Scientist: The surface our minibinder covers is rich in arginine and lysine, with a methionine-bearing helix and neighbouring loops. It belongs to an NADPH-dependent FMN reductase-like domain-containing protein from Eggerthellaceae.

Target: MGTWVVINGSPRLNGKCARIIRMLKMSIEQSYPEVNLVEYEVGCMDVSGCNGCEFCKTNDGCIIEDDMTQFIDDLDTAERVFLVSPIYFAGAPSQLKAVLDRLQPFFWPYLERRKRGEPLPAKRPLSLFVVGDGGDPHGYEPLVASVRSSMALAGFAIEETVPLIGIDRLKREHLGKWGVA

Starting binder, 64 residues: DSQADRNYEGAANLGDALAEAGMPLEEIAARVRRFLEEAGSPDDNDEIVEELMYDIREKRRKLQ

In silico complex, binder last:
């Protein structure tokens, strides 16, 4: 019995990402009713972007008190993360990127562990769903890289990337194993 | 954005507004279904209504 975190990375309240989140939540509750499922929507979170002050380098955590505090607490206990993000100029929307940037406090303990030659703990799985209308000439590798880099510091590795690009009629089957109903 | 995407968003926005106004769940579902039918949405209207009502029920439960 554990906590799974579902993140809507879109600022759009009722768009395609929100629909995917609803499909995931329904499927997860049906297949894993014992899981404590926690949802975050970057469009609804009170999060300021990292200001680069480096307070977290010599202190526990970030000096900014906002929704990142609870979000980081839930990430610490989560067994699995689902992230659904649109492609904004090949990358993450600014709202999602602000959340990812605020994971900086995880960097300093990671760096210390590497300096001491300590093995890193096994990373927990993240499923990344990438949503787009198609035709972006630059693809979405910057989005994937941003997620990989930041979430690795929080202890997660991308187990799968599910591209949902150019889909006219979104169906549960498009979500792969997570769309089983 | 496809027409299906716009229809879904319109239905979801309608459902949210009716829920905020305190409308009974059964009536919200009926109104959202009618919206989708009048918009000429294709064969997945039942599924869309189910998804949206799941979300609305969950939100209303948490507020109580």

Colleague: The binder meets it mainly through helices 1 and 3. Every structure and binding outcome here is computed, with nothing measured.

Scientist: What does Asp43→Asn do, in a binder loop?

Colleague: It is predicted to be tolerated, without benefit. Aspartate only grazes target Arg169 and asparagine has no stable partner, so this charge seems dispensable. The starting design remains the incumbent, the best so far, on which each mutant is built.

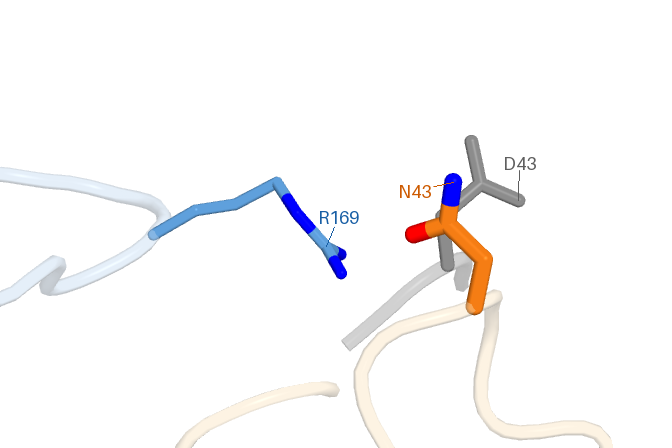
Asp43→Asn near target Arg169, with the old side chain gray, the new one orange and target residues blue. These views use one predicted model apiece and draw its polar contacts as dashes; the discussion ignores those that don't recur across predictions.

Scientist: And Ala4→Ile, in helix 1?

Colleague: Predicted affinity holds level, so alanine stays. Alanine brushes target Asp168, while the larger isoleucine rests against target Arg169, a contact that apparently adds little.

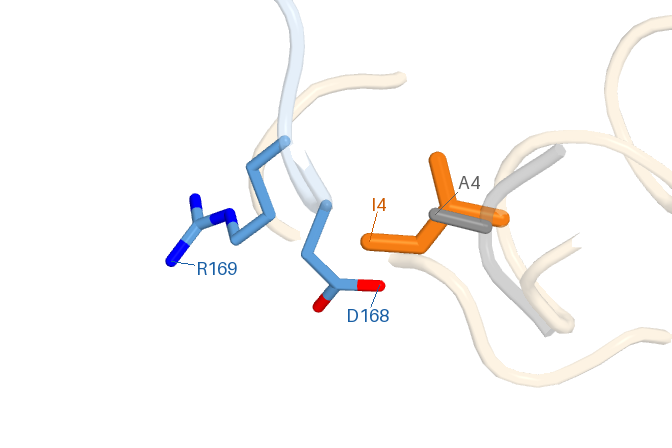
Ala4→Ile with target Asp168 and Arg169.

Scientist: What about Asp1→Gln/Ala12→Asp/Tyr54→Leu?

Colleague: That mutant is far less likely to bind, by the model, and cannot be placed reliably. In the incumbent, Asp1 pairs with target Arg12, Ala12 sits against target Asn14, and Tyr54 spans target Lys25, Met26 and Glu29. Losing that broad ring could hurt, but so could either other mutation.

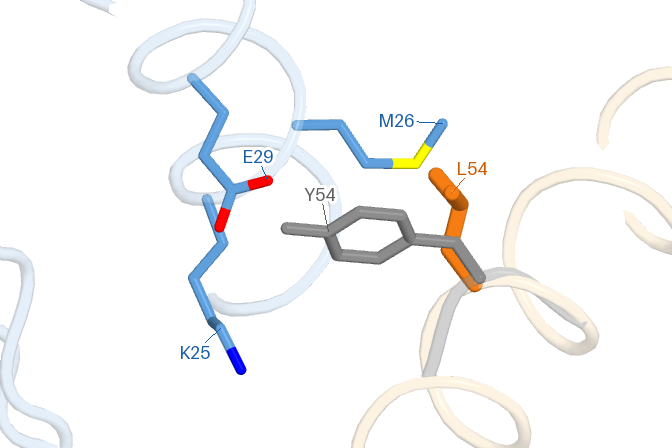
Tyr54→Leu, overlaid on the incumbent's pose, with target Lys25, Met26 and Glu29.

Scientist: How does the loop mutation Asp44→Ser fare?

Colleague: The modelled interaction is essentially unchanged, and the incumbent stands. Serine gives up a salt bridge to target Arg19 and finds no lasting replacement, suggesting that this bridge contributes little.

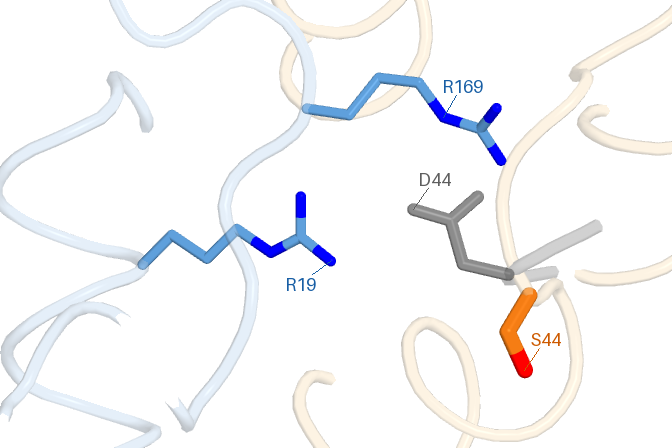
Asp44→Ser with target Arg19 and Arg169.

Scientist: And Ala4→Val/Tyr8→His/Asp44→Tyr?

Colleague: Predicted affinity decreases. The incumbent's Tyr8 lies against target Arg19 and hydrogen-bonds to target Arg22; the mutant's placement is uncertain. Positions 4 and 44 tolerate other substitutions, so the shorter histidine is a suspect, though unproven.

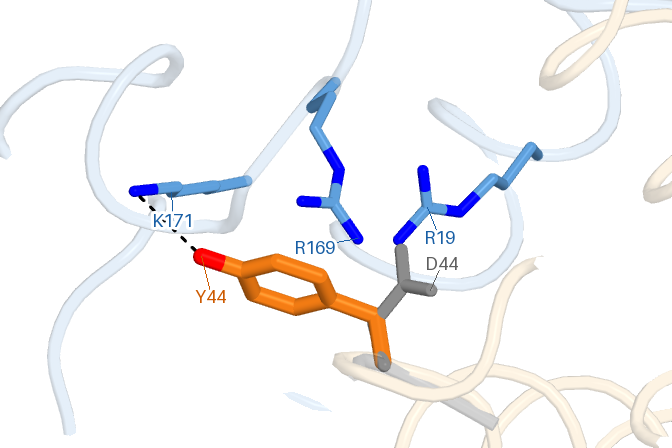
Asp44→Tyr with target Arg19, Arg169 and Lys171.

Scientist: What happens with Tyr8→Phe alone?

Colleague: It is predicted to be severely damaging, leaving no dependable binding geometry. Phenylalanine keeps the ring but lacks the hydroxyl, which suggests that the hydrogen bond to target Arg22 helps anchor helix 1.

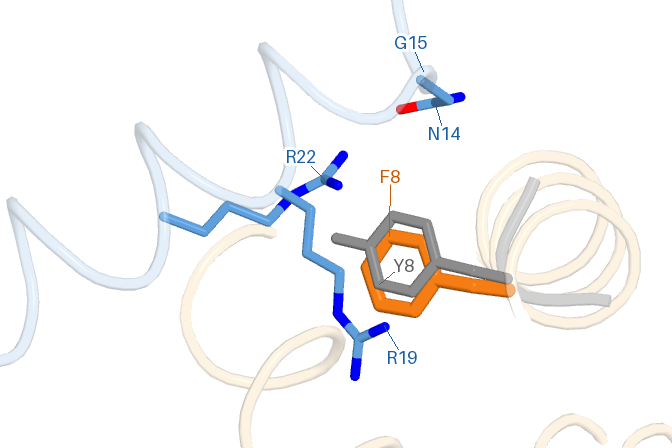
Tyr8→Phe with target Asn14, Arg19 and Arg22.

Scientist: And next door, Glu9→Asn?

Colleague: This is predicted to diminish binding. Glutamate forms a salt bridge with target Arg12 and leans on target Asn14. The mutant's contacts are unresolved, but a shorter, neutral side chain cannot supply that charge pairing.

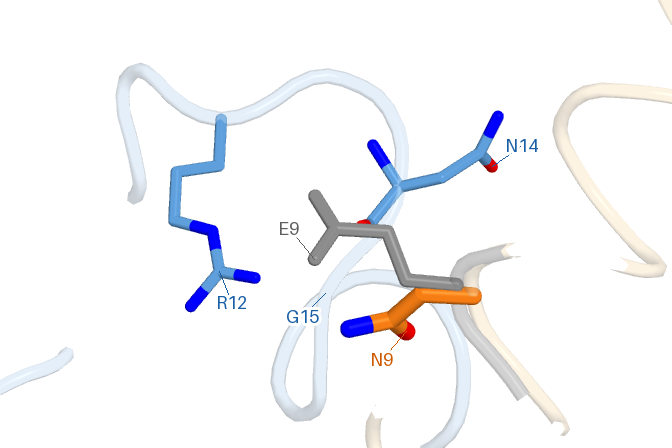
Glu9→Asn with target Arg12, Asn14 and Gly15.

Scientist: In helix 3, what about Ile48→Asp/Glu58→Asp?

Colleague: The modelled interaction gets weaker, with no trustworthy arrangement. Ile48 normally touches target Arg19, and Glu58 pairs with target Lys25. Aspartate removes hydrophobic bulk from one, shortens the other and generally suits helices poorly; any of these might contribute.

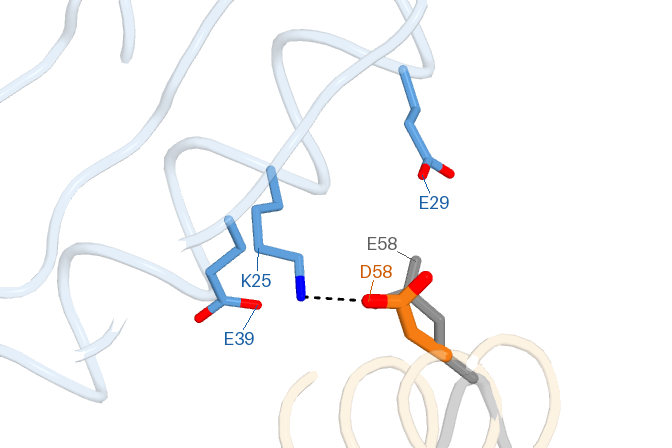
Glu58→Asp with target Lys25, Glu29 and Glu39.

Scientist: And Asp5→Glu/Asp16→Tyr/Glu58→Pro?

Colleague: Predicted affinity decreases sharply. The original residues engage target Lys16, Asn14 and Lys25, respectively, and their replacements cannot be located with confidence. Proline may disrupt helix 3 as well as removing a salt bridge, but its effect isn't isolated.

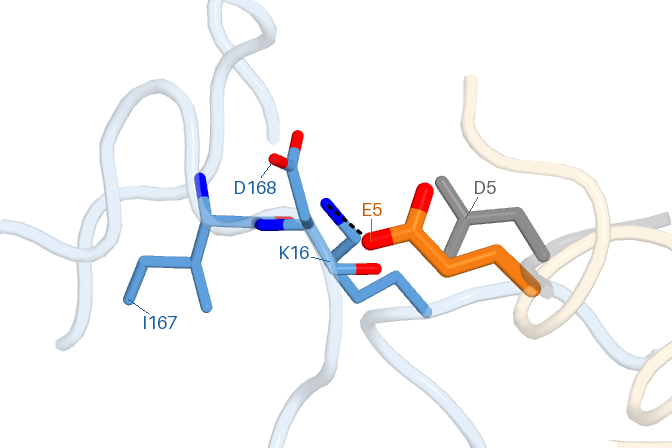
Asp5→Glu with target Lys16, Ile167 and Asp168.

Scientist: What does Asp16→Glu do, in helix 1?

Colleague: It is predicted to boost binding, and this mutant becomes the incumbent. Glutamate keeps the hydrogen bond to target Asn14 and adds a salt bridge to target Arg22, presumably through its extra reach. That seems to outweigh binder Glu51 losing its bridge to target Arg19.

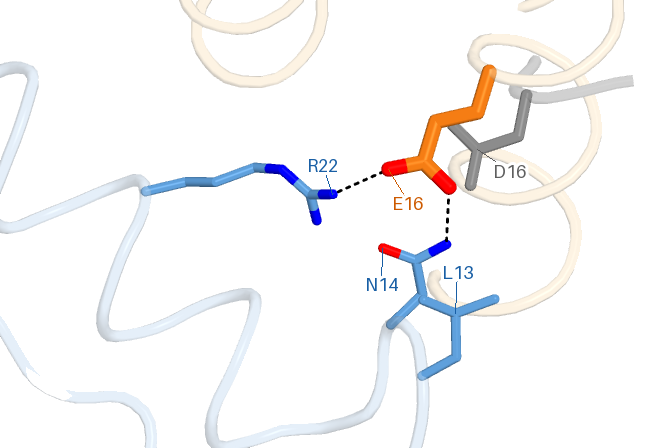
Asp16→Glu with target Leu13, Asn14 and Arg22.

Scientist: And Asp1→Met/Glu16→Asp/Glu51→Ile?

Colleague: Predicted affinity increases, so all three carry forward. Position 51 trades a salt bridge with target Arg172 for packing against target Arg22, while still touching target Met23 and Met26. Isoleucine plausibly suits those greasy methionines better than a charge does.

Position 1 loses its bridge to target Arg12, but replaces a like-charge encounter with target Asp133 with a backbone hydrogen bond. Position 16 reverts, surrendering its new bridge. No single mutation can take the credit.

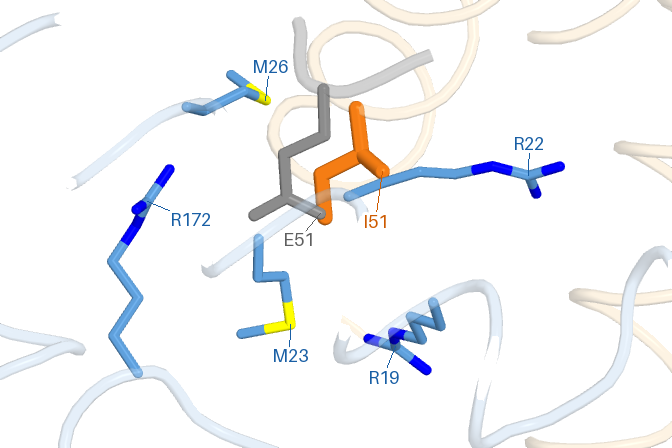
Glu51→Ile with target Arg22, Met23, Met26 and Arg172.

Scientist: How about Ala19→Leu, in helix 1?

Colleague: It is predicted to be advantageous and joins the incumbent. Neither side chain makes sustained contact with the target. Binder Lys62 no longer sits near the like-charged target Lys25, but the contacts don't clearly explain the gain.

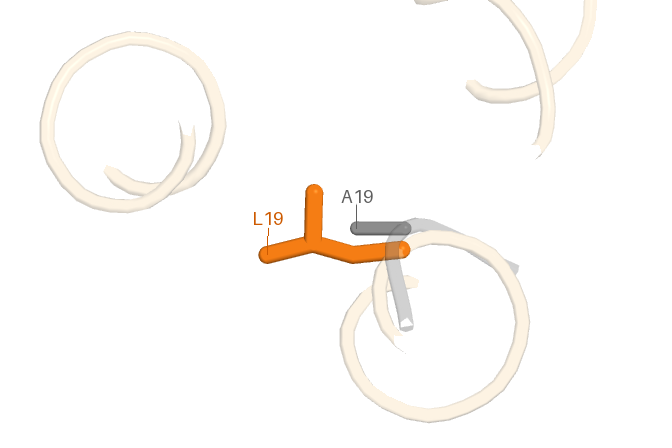
Ala19→Leu, with no target residue close enough to draw.

Scientist: And Asp5→Glu/Glu50→Phe/Tyr54→Phe?

Colleague: The modelled interaction gets much weaker, and no reliable pose emerges. In the incumbent, Asp5 pairs with target Lys16, Glu50 touches target Met26, and Tyr54 now hydrogen-bonds to target Glu29. Phenylalanine cannot make that bond, though lengthening residue 5 or enlarging residue 50 could also be responsible.

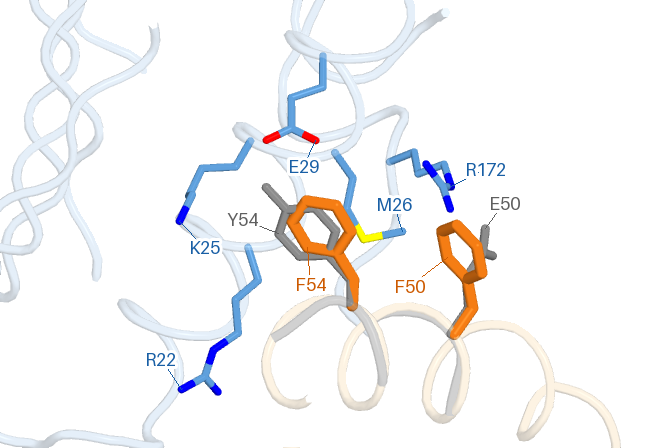
Glu50→Phe/Tyr54→Phe, overlaid on the incumbent's pose, with target Lys25, Met26, Glu29 and Arg172.

Scientist: What about Tyr8→Glu?

Colleague: It is predicted to diminish binding greatly. Glutamate still lies against target Arg19 and even forms a salt bridge with it, but the hydrogen bond to target Arg22 disappears. Complementary charge apparently cannot replace tyrosine's ring and well-placed hydroxyl.

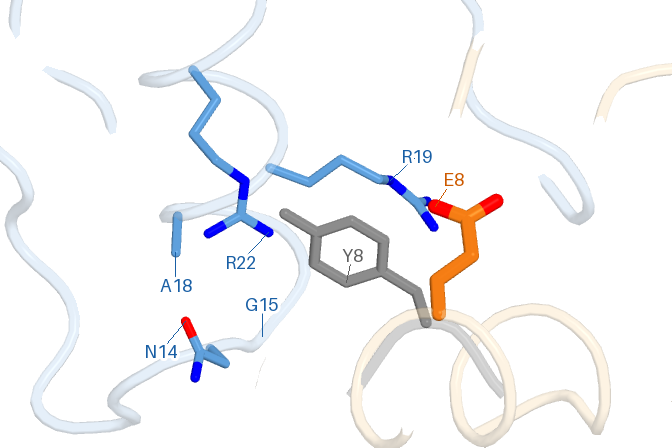
Tyr8→Glu with target Asn14, Arg19 and Arg22.

Scientist: And Ile48→Val/Leu52→Ile, in helix 3?

Colleague: This mutant is more likely to bind, by the model, and takes over as incumbent. Position 48 skims target Arg19 before and after, while position 52 loses its faint touch on target Arg22. Binder Ser2 regains a hydrogen bond to the backbone of target Asp168. The binder may settle differently, but the local contacts offer no clear explanation.

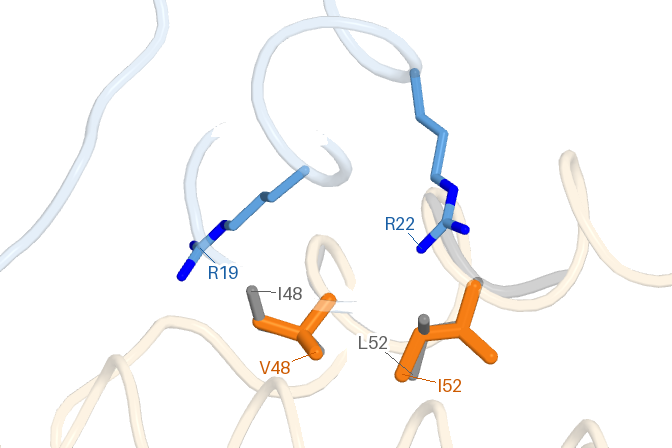
Ile48→Val/Leu52→Ile with target Arg19 and Arg22.

Scientist: What does Tyr8→Asp/Asn13→Tyr/Glu58→Asp do?

Colleague: It is predicted to be highly damaging. Asp8 touches target Arg19 and pairs with target Arg169, but lacks the bond to target Arg22. Tyr13 replaces a hydrogen bond to target Asn14 with packing, while Asp58 keeps the bridge to target Lys25. The result fits the other Tyr8 substitutions, although the three effects cannot be separated.

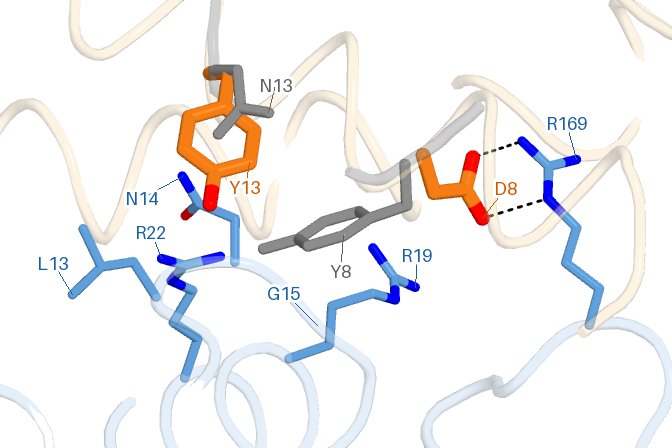
Tyr8→Asp/Asn13→Tyr with target Asn14, Arg19, Arg22 and Arg169.

Scientist: Which design comes out best overall?

Colleague: The one carrying Asp1→Met/Ala19→Leu/Ile48→Val/Glu51→Ile/Leu52→Ile. Its interface is confidently modelled, and it is predicted to be far more likely to bind than the starting design.

Final binder: MSQADRNYEGAANLGDALLEAGMPLEEIAARVRRFLEEAGSPDDNDEVVEIIMYDIREKRRKLQ

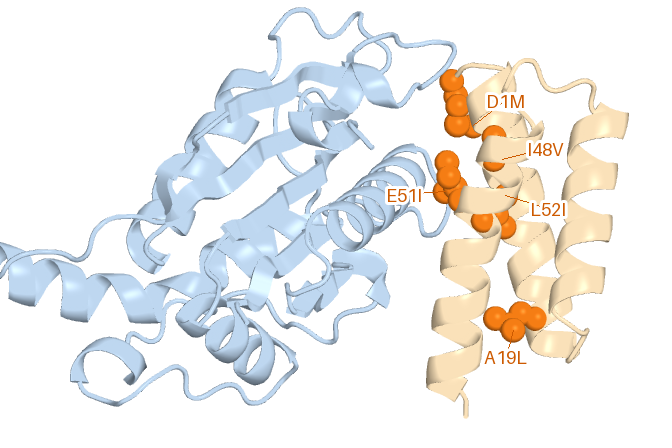
The final complex, with the target pale blue, the binder pale orange and side chains that differ from the start as orange spheres.

Scientist: So what does this target want from a binder?

Colleague: Most clearly, the predictions favor tyrosine at binder position 8, lying against target Arg19 and hydrogen-bonding to target Arg22. The favored design also has acids at 5, 9, 47, 55 and 58, facing target Lys16, Arg12, Arg172, Arg22 and Lys25, respectively, though only Glu9 is probed alone. Its small Ala12 and polar Asn13 and Asp16 surround target Asn14, and glutamate also suits position 16.

Over the target's methionines, the predictions favor hydrophobic Ile51 beside Tyr54, on evidence from combined mutations. Binder positions 4, 43 and 44 look more forgiving. The predictions argue against replacing Tyr8, swapping Glu9 for a short neutral residue, or assuming that another salt bridge will improve binding.